Biochemist: The target is 2'-5' RNA ligase: MHSLELLLDPASDEAVRDEWRVLSAAGLPSQGDHAGTSNAPHVTLVARPGLDPAADPRLLPLSAALPLPAELGGLLLFGAPPRGLVLVRPVVVTGELLDLHARVHESLGGAGDVPHTVPGRWTPHVTLASRLTPEQVARAVDALADADIPSTRPVVLSQLRRWDPSTGAIIALGPVTADEGDGAGRRPRRSGERTRDGLE

The starting antibody Fv, numbered sequentially along each chain, is: VH: QVQLKESGPGLVAPSQSLSITCTVSGFLLDFFGVNWIRQPPGKGLEWLGMILDDGEKFYNSALKSRLSITKDNSKSQVFLKMNSLQTDDTARYYCARTISHEGELVAPDYWGQGTLVTVSA VL: DIQMTQTTSSLSASLGDRVTISCRASHDIDNLLNWYQQKPDGTLKLLIYYAKILMSGVPSRFSGSGSGTDYSLTISNLEQEDVATYFCQQQFTDPATFGGGTKLEIK

Structural biologist: All structures and binding outcomes here are computed predictions, and none comes from an experiment.

Biochemist: What does VH H101M do in CDR-H3?

Structural biologist: It comes out about level with the start, which remains our reference, the best design so far. Methionine keeps histidine's contacts with target T44, A47 and V114, and trades M1 for T117.

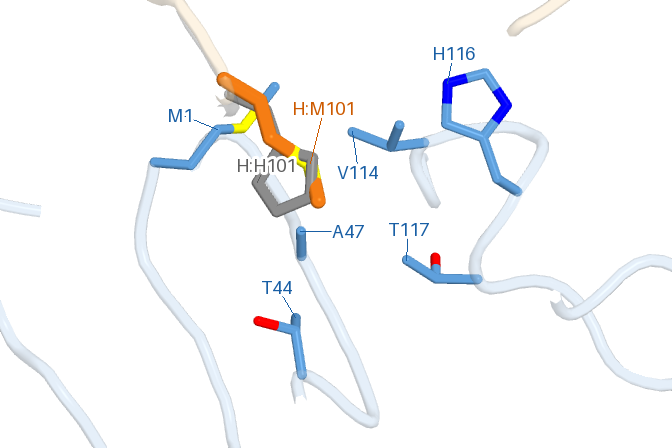
VH H101M near target M1, T44, A47, V114 and T117, with the old side chain gray, the new one orange and target residues blue. Each close-up shows one of several predicted models, with close polar atoms joined by dashes; the text follows the consensus of the predictions, so the two can differ.

Biochemist: And VH F31Q with F32N, in CDR-H1?

Structural biologist: The prediction hardly moves. Glutamine only grazes target W163, P165 and G168, where VH F31 rests, while VH N32 replaces a ring contact with a hydrogen bond to the target's P165 backbone. Losses and gains may cancel.

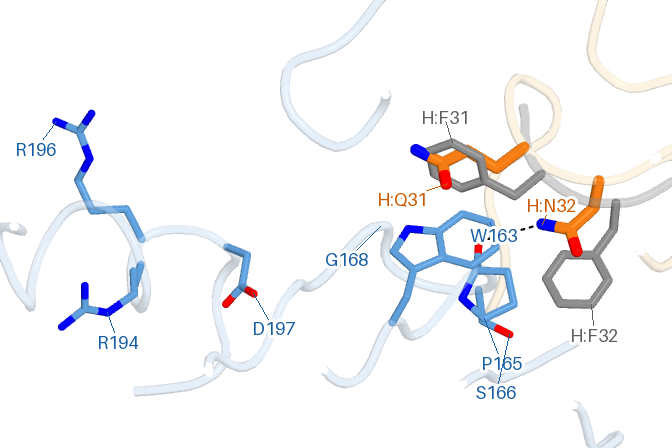
VH F31Q and F32N beside target W163, P165 and G168.

Biochemist: What about VH D30Q in the same loop?

Structural biologist: It makes no appreciable difference. Neither side chain has a lasting contact with the target.

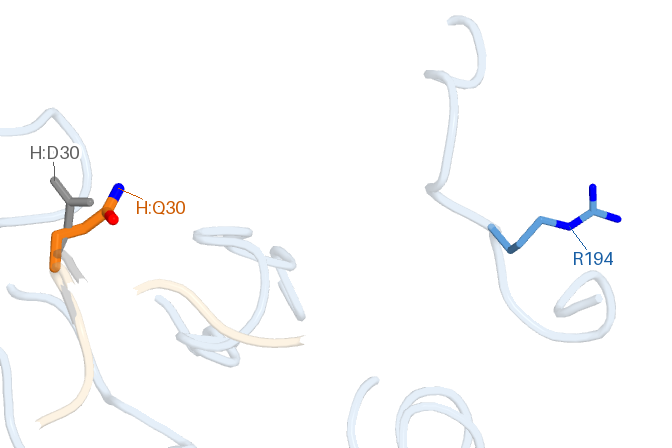
VH D30Q with target R194.

Biochemist: How does VL Q91E fare in CDR-L3?

Structural biologist: It roughly ties with the reference. A backbone hydrogen bond to target R83 gives way to a glancing contact, and despite the opposite charges, no salt bridge forms there.

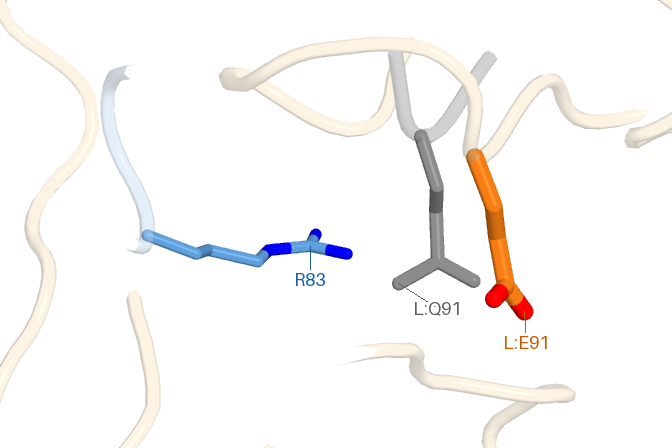
VL Q91E with target R83.

Biochemist: And VH D53Y, in CDR-H2?

Structural biologist: This trial also comes out level. Aspartate only brushes target R131, whereas tyrosine lies against target H34 and hydrogen-bonds to it. An added contact need not improve predicted binding.

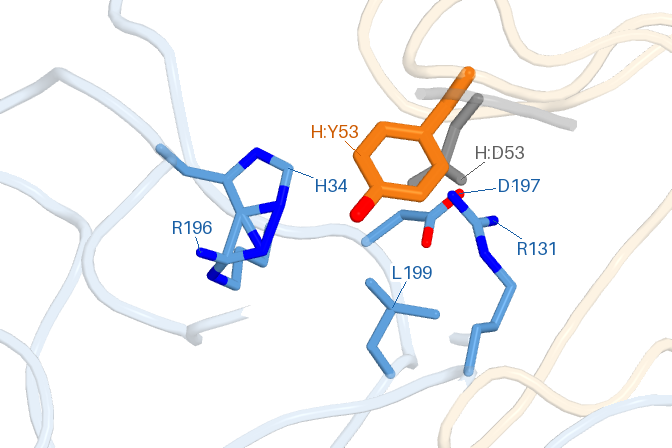
VH D53Y near target H34 and R131.

Biochemist: Next door, what does VH D54Q do?

Structural biologist: The result is about the same. A salt bridge to target R131 is exchanged for a hydrogen bond and packing with target H34, and the binding pose shifts. The start is still the reference.

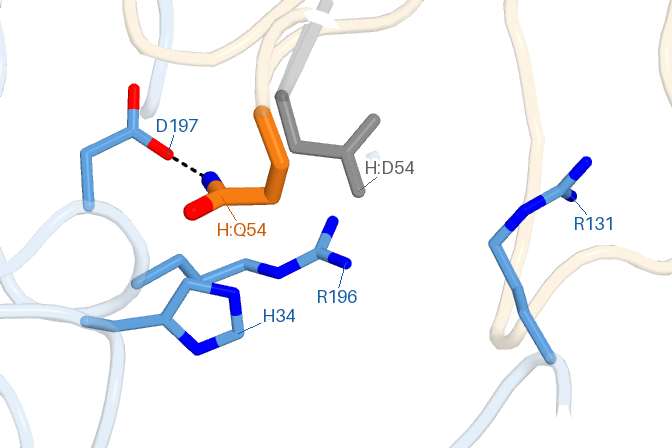
VH D54Q near target H34 and R131.

Biochemist: What happens with VH E104L in CDR-H3?

Structural biologist: It comes out ahead in the prediction and becomes the reference. Glutamate scarcely reaches target G79, but leucine settles against F78, G79 and V86. This nonpolar patch probably suits a hydrophobic side chain better than a charge, which is costly to remove from water. Nearby, VH E102 also gains contact with target V86.

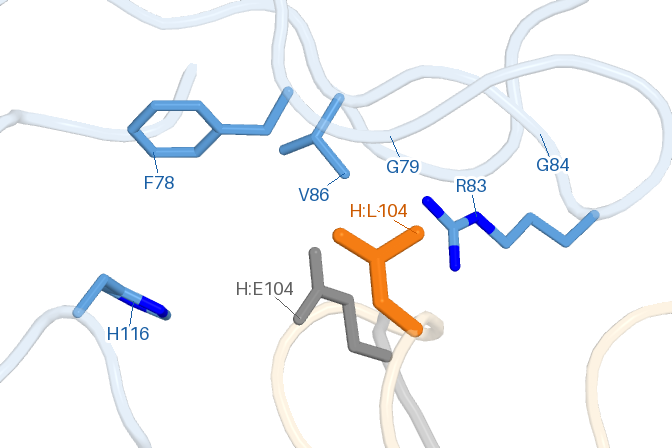
VH E104L beside target F78, G79 and V86.

Biochemist: And VH F31Y together with VH L104E?

Structural biologist: The pair falls behind and is dropped. Tyrosine keeps phenylalanine's contacts with target W163, P165 and G168, while glutamate gives up the nonpolar patch and only skims target H116. Given the previous trial, losing leucine is the likelier cause, though tyrosine is not tested alone.

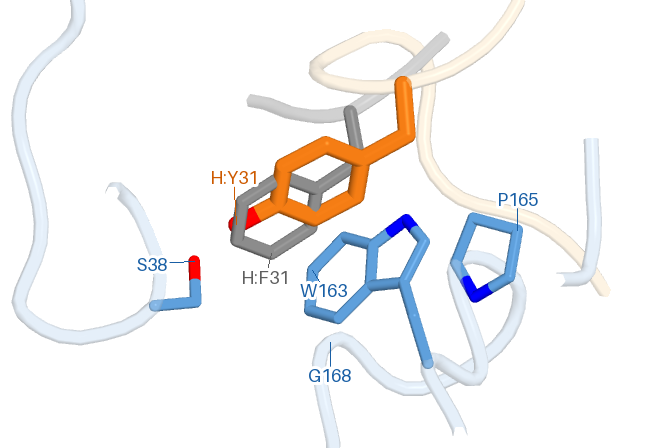
VH F31Y beside target W163, P165 and G168.

Biochemist: What about VH D53T with VH L104Y?

Structural biologist: They finish about even with the reference, so leucine stays. Neither residue at VH 53 engages the target steadily here. Tyrosine loses target F78 but still covers G79 and V86, and hydrogen-bonds to H116. Its ring plausibly supplies the nonpolar surface that glutamate lacks.

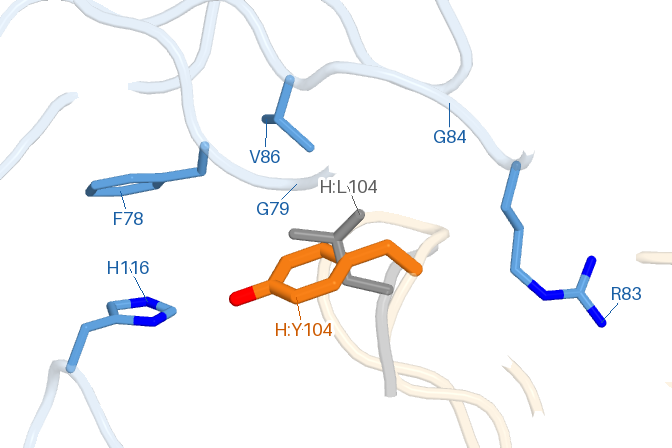
VH L104Y near target G79, V86 and H116.

Biochemist: How about VH H101I with VL I53L, in CDR-L2?

Structural biologist: That design comes out far behind and is discarded. VH I101 still touches target M1 and V114, but VL L53 leaves target G112 and P115 for V114. Elsewhere, VH E102 loses its hydrogen bond to target T127 and its contact with V86, and VH L104 loses target G79. The altered shapes may unsettle CDR-H3, but neither mutation can be blamed alone.

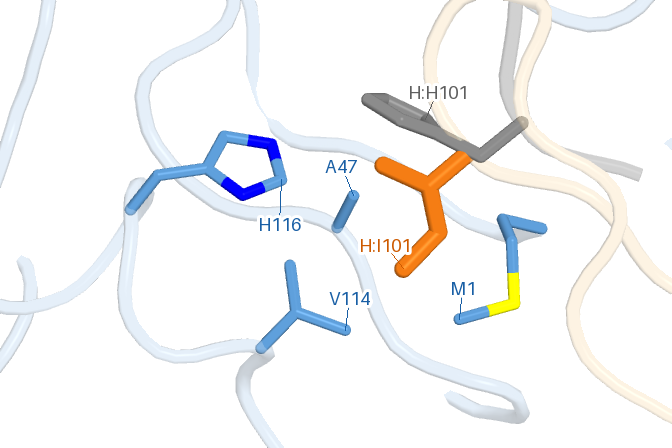
VH H101I near target M1, A47, V114 and H116.

Biochemist: And VL I53V with M55I, both in CDR-L2?

Structural biologist: Together they come out ahead, and both enter the reference. The smaller valine preserves contact with target G112 and P115, while isoleucine meets target P49 more lightly than methionine does. VH H101 gains target A47. These modest changes don't clearly explain the result or show which mutation matters.

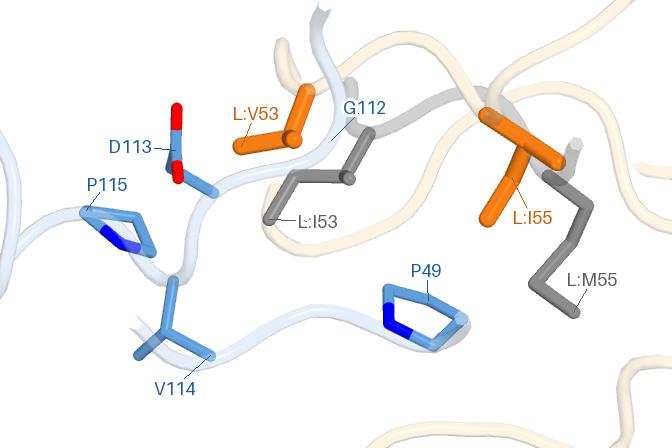
VL I53V and M55I beside target P49, G112 and P115.

Biochemist: What does VH H101Y do?

Structural biologist: It leaves the prediction essentially unchanged, so histidine stays. Tyrosine retains target A47 and V114 and adds M1, suggesting room for a larger ring but little reward.

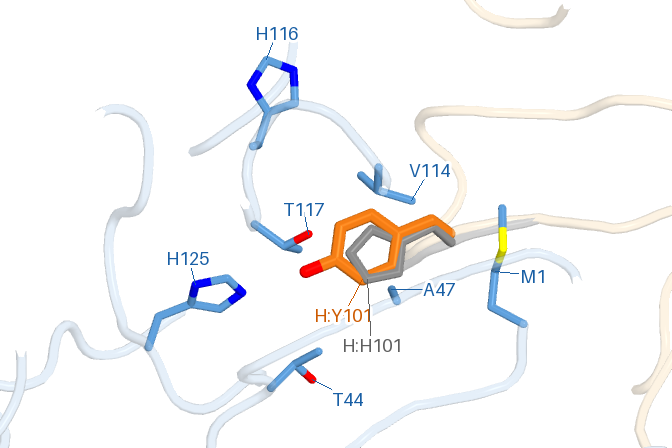
VH H101Y near target M1, A47 and V114.

Biochemist: And the charge reversal VL K52E, in CDR-L2?

Structural biologist: It lands neither ahead nor behind and isn't kept. Lysine has no stable partner on the target, whereas glutamate forms a salt bridge with target R121. The attraction may merely offset the cost of displacing water.

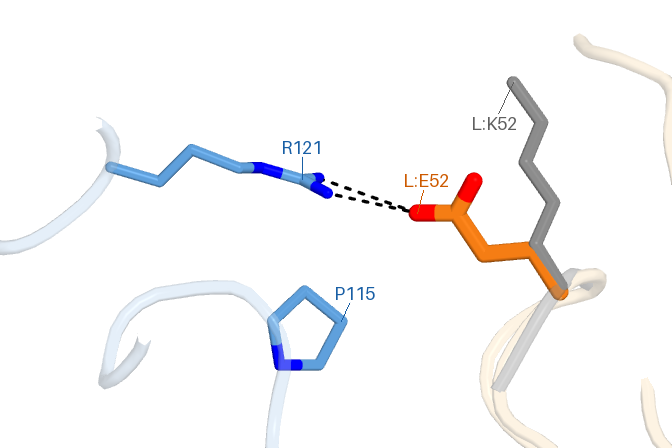
VL K52E near target P115 and R121.

Biochemist: What if VL K52E comes with VH L105P, in CDR-H3?

Structural biologist: The prediction puts this pair ahead, and both are carried forward. In the reference, VH L105 has no persistent target contact, but proline's backbone hydrogen-bonds to target R83. VH L104 gains contacts with target R83 and R131, and VL L32 also reaches R83. VL E52 now only grazes target R121. Since that mutation alone changes little, proline probably matters, by itself or in combination, perhaps by restricting the loop to a suitable shape.

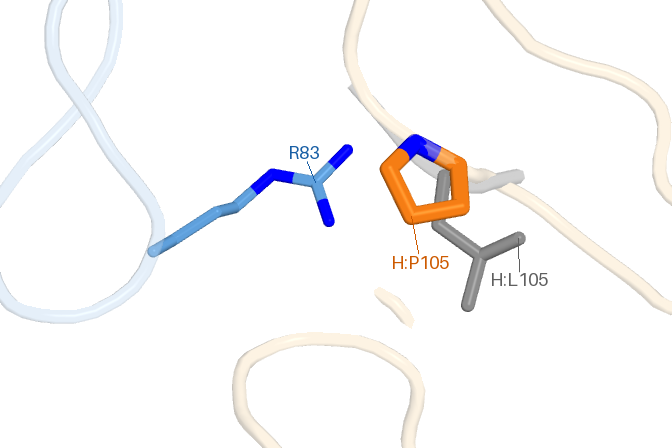
VH L105P with target R83.

Biochemist: Which design is best overall?

Structural biologist: That one, carrying VH E104L and L105P with VL K52E, I53V and M55I. It comes out far ahead of the start, with a confidently predicted interface. Its sequence is: VH: QVQLKESGPGLVAPSQSLSITCTVSGFLLDFFGVNWIRQPPGKGLEWLGMILDDGEKFYNSALKSRLSITKDNSKSQVFLKMNSLQTDDTARYYCARTISHEGLPVAPDYWGQGTLVTVSA VL: DIQMTQTTSSLSASLGDRVTISCRASHDIDNLLNWYQQKPDGTLKLLIYYAEVLISGVPSRFSGSGSGTDYSLTISNLEQEDVATYFCQQQFTDPATFGGGTKLEIK

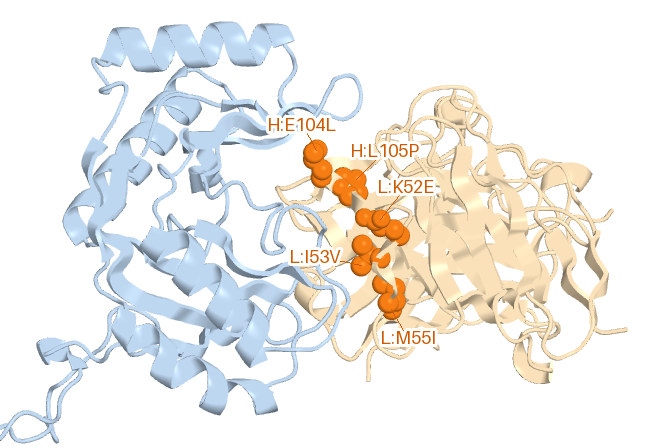
The whole final complex, with the target pale blue, the binder pale orange and side chains that differ from the start as orange spheres.

Biochemist: So what does this target want from a binder?

Structural biologist: The predictions favor a CDR-H3 with nonpolar bulk at VH 104, leucine or tyrosine, against target V86, and proline at VH 105 beside target R83, tested only alongside VL E52. VH E102 hydrogen-bonds to target H125 and T127, though it is never varied. VH 101 accepts histidine, methionine or tyrosine next to target V114.

In VL, they favor V53 paired with I55, the valine joining VL Y49 and Y50 to cover target G112, V114 and P115. The best design also sets VH F31 and F32 against target P165, and acidic VH D54 and E56 against target R131, although polar replacements at VH 31, 32 and 54 are tolerated.

They argue against glutamate at VH 104 and against combining VH I101 with VL L53. An extra hydrogen bond or salt bridge alone is no assurance of stronger predicted binding.